Nanobody substitutions at the surface of RuvC

The target is bacterial RuvC, the crossover junction endodeoxyribonuclease that cuts Holliday junctions. The site combines exposed strand residues, the end of a helix and neighbouring loops.

Target sequence: MLTLGIDPGLARIGYGVVSSDGDTVALLDYGCLETHPGTPYPDRLKYIYDSVRRLVRRYKPDAVALESLFFFRNARTVMKVSEARGVIVLAIGTCHVPAFEYTPQQVKQAVSSYGMESKKNVEIAVRQILGVEEHITPDDTADAIAIALCHTFTGAYREAVLAEETDDCSD

Starting nanobody: DVQLQASGGGSVQAGGSLRLSCVASQNISSFNSMGWYRQVPGSQRERVALIWKDRSVYAGSVEGRFTISRDNAKNSIYLQMNNLKPEDSAVYYCRALRTRTYWGQGTQVTVSS

Co-folded model of the target and the binder:
């Protein structure tokens, strides 16, 4: 299973590509898309749309994982991030790939037992799970990898539940 | 430690072909992925191609013209570059990912119009 994790945003959009065979997980690639604050807002959204479509077409993932928007920092900031997130979801939809949403708490819980503290804790957890010795920067990229891992572990959990049912889908 | 030795760069006219090679000092099946990146002066490195297991992916600008492959017996990956264009001129870097990112020294590709 190949999962593309995306940390939605306007100025920076982190992404991570994780594969799993049910027993092991591997980080295949990661990066960060950026838009310029000086660029007109509609052009920033168009760039995000085009870039996300290119990512999905490039990696051909089985699923795209996104973080849900739960906590408001600033009403105006939240609205623009929500609009950018809507554009990301639309771009994914045009590629006919399943998209899944996870709360920040679900993501953090899936990759560590630590609370909702600094992004450094998420980055450390991601590195420990994946056996990565180098720092993963920027934080948006580490967050996107964590989102991909969250979906990967939920998929593994789903498969374990199906295996426990001993479903004889031999038909 | 892991060392990656990239080679096969050179000068070629537009429409020509080159084949890049990258030899690893360790078994390449141990890496999660390997690939090729390129960089022109003053720009960030850009992904060209990535390979893992039996899958490969490409940047849109090179799709259909470039082919990445690997040979586990020779601990090598290759980039076959066909129908080269002046905008393909760059330093090409081999990359491998496992517990960390490993980079080769790079090999210059120059395409003249």
């Amino acid at each position: 299973m190949l999962t593309l994790g995306i940390d939605p945003g306007l100025a920076r959009i982190g992404y991570g590509v994780v594969s799993s065979d049910g027993d092991t997980v591997a980080l295949l690639d990661y990066g960060c898309l950026e838009t310029h604050p000086g660029t007109p807002y509609p052009d920033r959204l168009k760039y995000i749309y085009d870039s996300v479509r290119r990512l999905v077409r490039r990696y051909k993932p089985d699923a795209v994982a996104l973080e849900s928007l739960f906590f408001f920092r600033n009403a105006r900031t939240v609205m623009k991030v929500s609009e950018a997130r809507g554009v990301i979801v639309l771009a994914i939809g045009t590629c006919h790939v399943p998209a899944f949403e996870y709360t920040p708490q679900q993501v953090k819980q899936a990759v560590s037992s630590y609370g909702m503290e600094s992004k450094k804790n998420v980055e450390i957890a991601v590195r420990q799970i994946l056996g990565v010795e180098e720092h993963i920067t920027p934080d948006d990229t580490a967050d996107a990898i964590a989102i991909a891992l969250c979906h990967t572990f939920t998929g593994a959990y789903r498969e374990a539940v199906l295996a426990e049912e001993t479903d004889d889908c031999s038909d | 430690d892991v060392q990656l030795q990239a080679s096969g760069g050179g000068s070629v006219q537009a429409g020509g072909s080159l084949r890049l090679s990258c030899v690893a000092s360790q078994n390449i099946s141990s890496f999660n992925s390997m690939g090729w990146y390129r960089q022109v002066p003053g720009s960030q490195r850009e992904r060209v191609a990535l390979i893992w297991k039996d899958r490969s992916v490409y940047a849109g600008s090179v799709e259909g013209r470039f082919t990445i492959s690997r040979d586990n017996a020779k601990n090598s990956i290759y980039l076959q570059m066909n129908n080269l264009k002046p905008e393909d001129s760059a330093v090409y870097y081999c990359r491998a990912l496992r517990t960390r990112t490993y980079w080769g020294q790079g090999t210059q590709v120059t395409v003249s119009s």

All structures and changes in binding described here are computed, and none is measured. Numbering runs sequentially along each chain, with no antibody scheme. Each step is compared with the parent, the best design so far.

At the start, the nanobody's Asn32, Ser33, Leu50, Trp52 and Leu97 cover the target strand from Ala26 to Asp29, while its Arg47 and Arg95 form salt bridges to that aspartate. CDR2 also meets the target helix at Arg58 and Tyr59, and CDR3 follows the target loop at Glu133 and Glu134.

1. p.Ser33Tyr + p.Leu50Met + p.Arg95Lys is predicted to destabilize the complex severely. In the parent, Ser33 hydrogen-bonds to the backbone of target Leu28, while Leu50 and Arg95 meet target Asp29. The variant cannot be placed reliably, so its contacts are unknown. A tyrosine ring may crowd the strand, but the three effects cannot be separated.

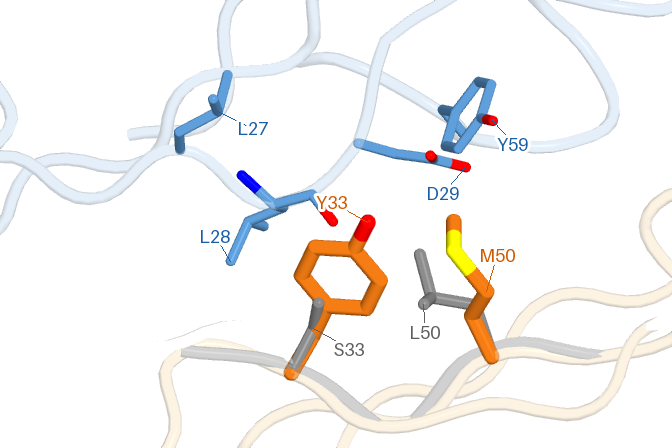
p.Leu50Met and p.Ser33Tyr overlaid on the parent's pose by target Leu27, Leu28, Asp29 and Tyr59, with old side chains gray, new ones orange and target residues blue. The close-ups each come from a single predicted structure, whose polar contacts are dashed; the text counts only contacts that most of the models share.

2. p.Leu97Val scores below the parent. Leu97 in CDR3 rests against target Leu27 and Leu28, and with valine the binding mode becomes uncertain. Valine is still hydrophobic, but it is shorter and branches nearer the backbone, so it probably reaches this patch poorly.

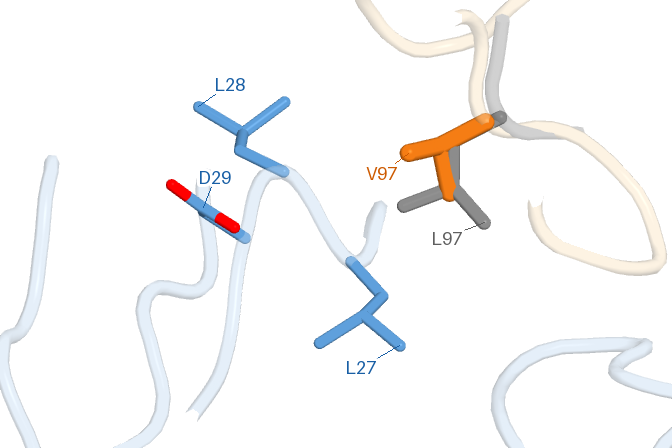
p.Leu97Val beside target Leu27, Leu28 and Asp29.

3. p.Val57Ala is predicted to be advantageous and gives the new parent. This CDR2 position lies against target Arg58 and Tyr59 both before and after. The contacts alone do not explain the gain, though a smaller side chain may fit more easily against the helix.

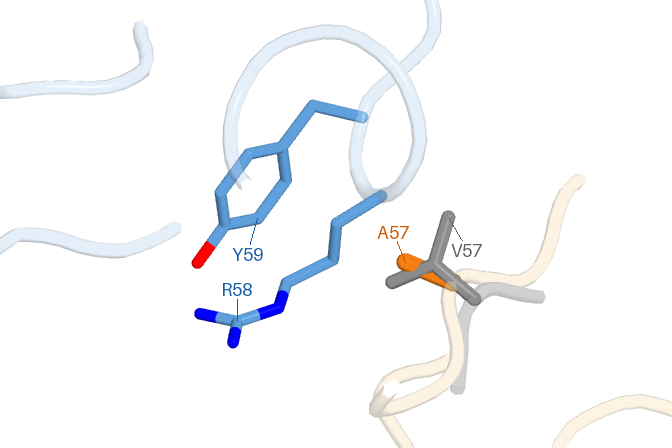
p.Val57Ala with target Arg58 and Tyr59.

4. p.Ala59Ile scores level with the parent and is not kept. Either side chain at this CDR2 position only grazes target Arg58, so the extra hydrophobic bulk seems to find little use.

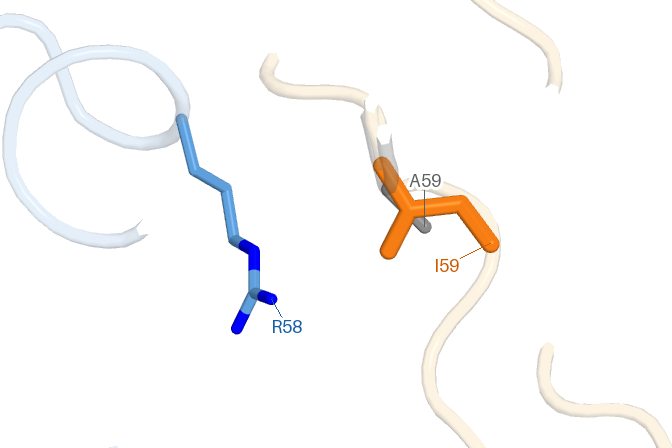
p.Ala59Ile near target Arg58.

5. p.Asn32Trp + p.Leu50Tyr + p.Thr99Lys is predicted to be highly damaging. The parent's Asn32 touches target Ala26 and hydrogen-bonds to the Leu27 backbone, its Leu50 meets target Asp29, and its Thr99 pairs backbones with target Glu133. No dependable arrangement emerges for the variant. Two large aromatics may overfill the space along the strand, although neither is tested alone.

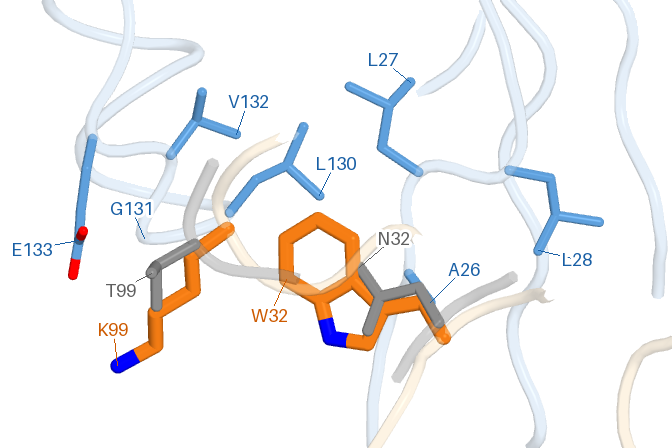
p.Asn32Trp and p.Thr99Lys with target Ala26 to Leu28 and Leu130 to Glu133.

6. With p.Ala57Leu + p.Arg95Lys + p.Thr99Ser, the design scores far below the parent. The original residues contact the target's helix, Asp29 and Glu133 respectively, and their replacements cannot be located with confidence. Crowding by leucine would fit step 3, but the other substitutions may contribute.

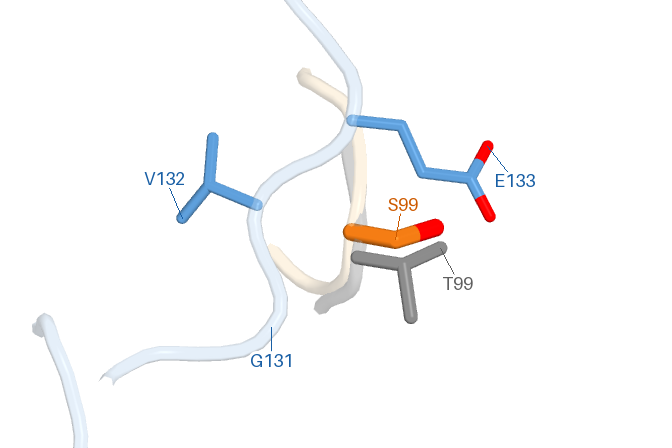
p.Thr99Ser alongside target Gly131, Val132 and Glu133.

7. p.Ala59Tyr is predicted to destabilize the complex. Where alanine hardly reaches the target, the new tyrosine leans on target Arg58 and Tyr59 and hydrogen-bonds to target Asp29 and Tyr59. The backbone of binder Tyr58 also gains a bond to target Arg58. Binder Arg47, meanwhile, loses its packing against Asp29 and its proximity to the like-charged Arg58. Disturbing that arginine or burying polar groups may cost more than the added bonds return.

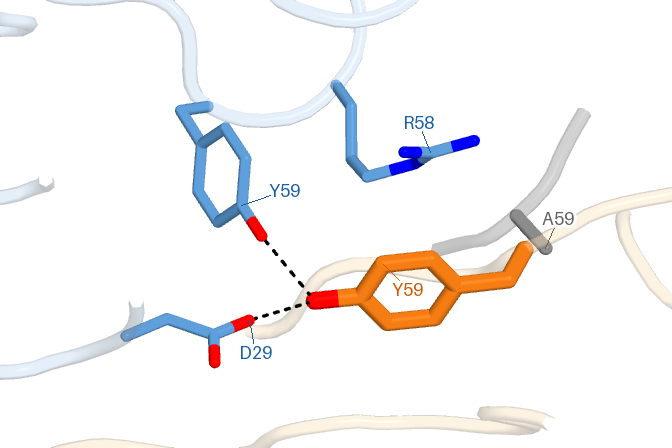
p.Ala59Tyr among target Asp29, Arg58 and Tyr59.

8. p.Ala59Ile + p.Arg98Gly + p.Thr99Lys scores above the parent, and all three are carried forward. Ile59 still only brushes target Arg58. Arg98 skims target Gly131 and Val132, whereas glycine skims just Val132. Lys99 retains threonine's backbone bond and packing with target Glu133, and binder Arg100 loses its packing against target Glu134. Lysine may suit this acidic loop and glycine may relax CDR3, but neither effect is isolated.

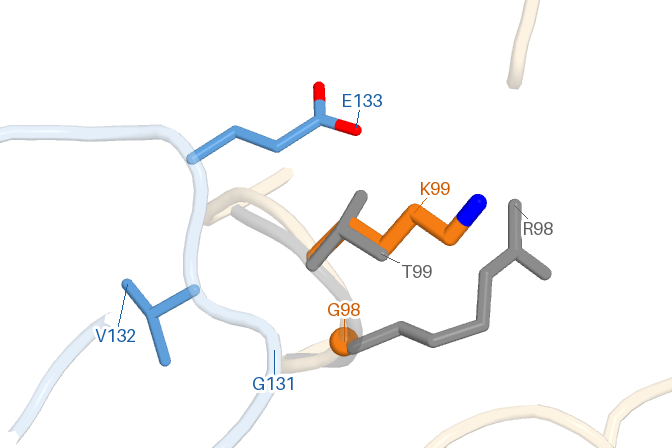
p.Thr99Lys and p.Arg98Gly by target Gly131, Val132 and Glu133.

9. For p.Ile59Leu, the prediction is a less stable complex. Both isomers make only marginal contact with target Arg58, so the contacts leave the difference unexplained.

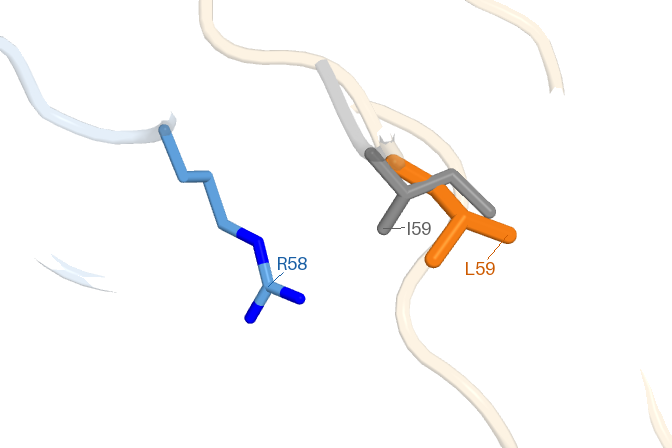
p.Ile59Leu next to target Arg58.

10. p.Lys99His is predicted to be tolerated, without clear gain, so lysine stays. Histidine preserves the backbone pairing and packing with target Glu133 and adds a hydrogen bond to the target Gly131 backbone. A main-chain interaction can survive a change of side chain, which may explain the tolerance.

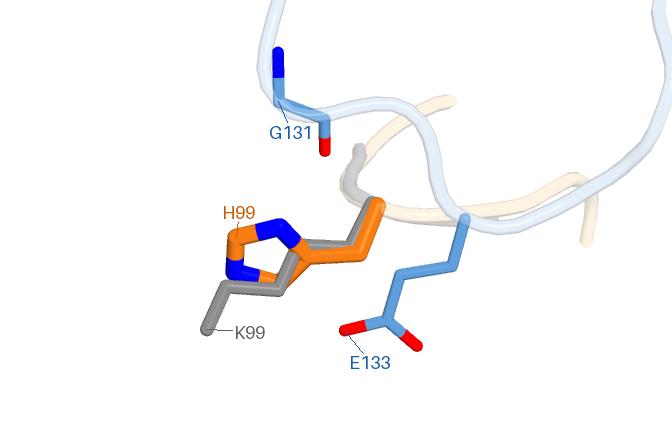
p.Lys99His with target Gly131 and Glu133.

11. p.Arg95Asn is predicted to stabilize the complex and is adopted. The CDR3 salt bridge to target Asp29 disappears, and asparagine makes no lasting target contact. Elsewhere, binder Leu50 gains packing against target Tyr59, and binder Ile59 against target Arg58. Binder Arg47 no longer sits near the positive charge of Arg58, but loses a hydrogen bond to target Tyr15, as binder Arg55 does to the target Lys60 backbone. Removing a bulky arginine plausibly lets the interface settle into packing worth more than the lost bonds.

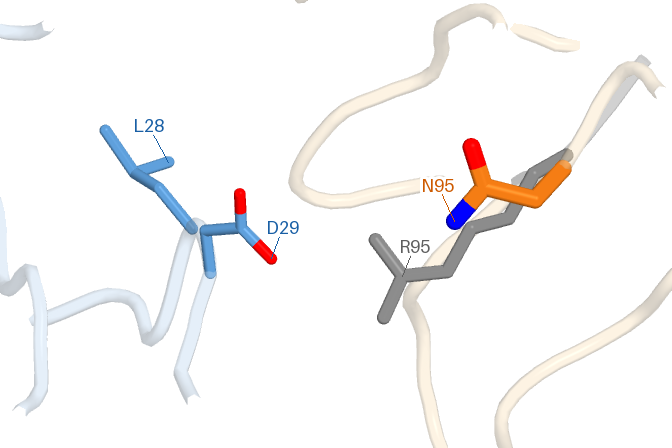
p.Arg95Asn near target Leu28 and Asp29.

12. p.Ser30Asp is predicted to be neutral and is left out. Neither residue at this CDR1 position engages the target consistently, so the new charge apparently has no partner.

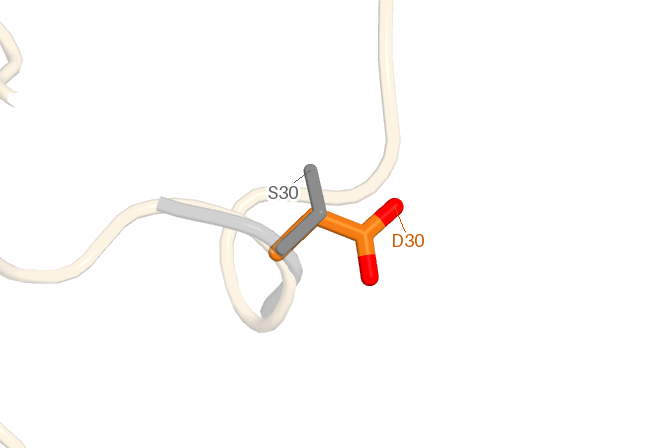
p.Ser30Asp, with no target residue near enough to draw.

13. p.Leu97Pro scores far below the parent. Leu97 now contacts target Leu27, Leu28 and Tyr30, while the proline variant has no trustworthy placement. Proline has less reach, lacks a backbone NH and constrains the loop, any of which could matter here.

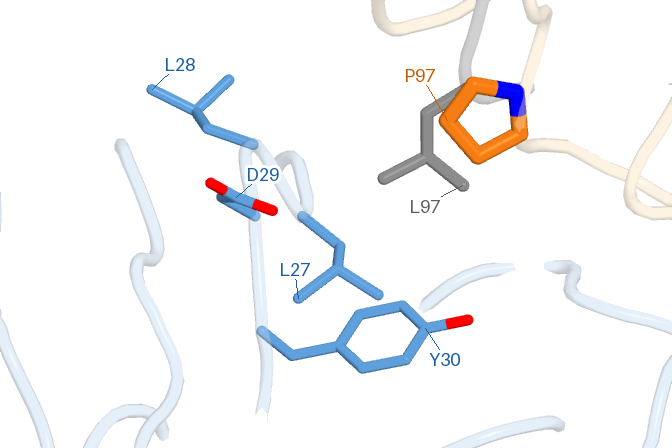
p.Leu97Pro beside target Leu27 to Tyr30.

14. p.Ala57Thr is predicted to be severely damaging. Alanine's fit against target Arg58 and Tyr59 gives way to an uncertain binding mode. Like valine, threonine is beta-branched and fares worse than alanine, which suggests limited room. Burying its hydroxyl could add a further cost.

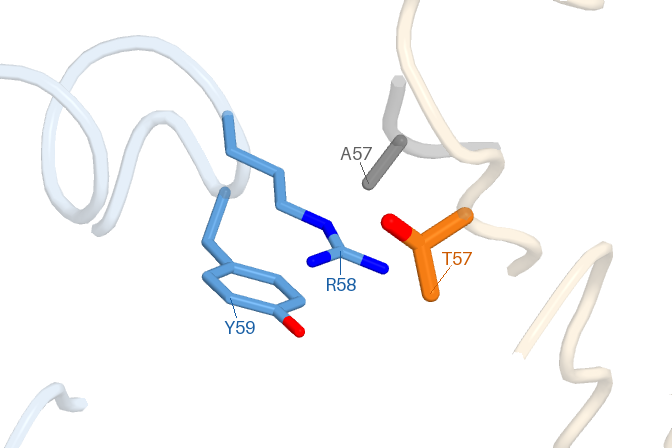
p.Ala57Thr by target Arg58 and Tyr59.

15. p.Leu50Ala + p.Ile59Asn + p.Leu97Ile is predicted to destabilize the complex greatly. The parent's Leu50 spans target Leu28, Asp29 and Tyr59, its Ile59 meets target Arg58, and its Leu97 covers the strand. The variant's contacts cannot be assigned reliably. Shrinking one hydrophobic side chain, making another polar and reshaping a third probably erodes packing, in unknown shares.

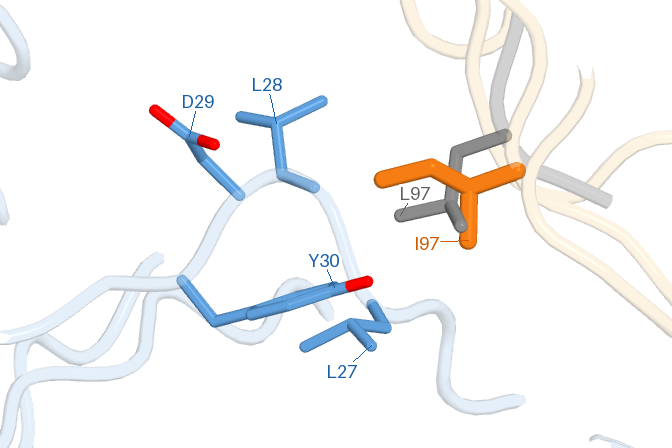
p.Leu97Ile with target Leu27 to Tyr30.

The best design comes from step 11 and carries p.Val57Ala + p.Ala59Ile + p.Arg95Asn + p.Arg98Gly + p.Thr99Lys. It scores far above the starting nanobody, and its interface is predicted with confidence.

Final sequence: DVQLQASGGGSVQAGGSLRLSCVASQNISSFNSMGWYRQVPGSQRERVALIWKDRSAYIGSVEGRFTISRDNAKNSIYLQMNNLKPEDSAVYYCNALGKRTYWGQGTQVTVSS

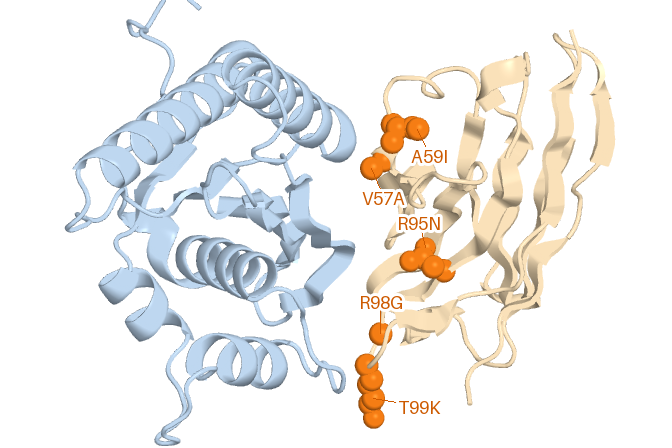
The final complex, with the target pale blue, the binder pale orange and side chains that differ from the start as orange spheres.

Against this target, the predictions favor hydrophobic cover for the strand around Leu27 and Leu28, supplied by binder Leu50, Trp52 and Leu97, with Asn32 and Ser33 bonding to the strand's backbone. Facing the helix, they favor alanine at binder position 57 and accept isoleucine at 59. At 95, asparagine is preferred to arginine, leaving binder Arg47 to pair with target Asp29. Around this core, the final model matches binder Lys53 with target Asp21, binder Glu63 with target Lys60, and binder Lys99 and Arg100 with target Glu133, while binder Thr101 hydrogen-bonds to target Glu134. Most of these outer contacts are untested, and histidine does about as well as lysine at 99.

The predictions disfavor valine or proline at binder position 97, beta-branched residues at 57, and tyrosine or leucine at 59. Aromatics at 32 or 33 and replacements of Leu50 also look risky, though that evidence comes only from combined substitutions. Overall, a close fit against the strand and helix appears to matter more than extra hydrogen bonds or salt bridges.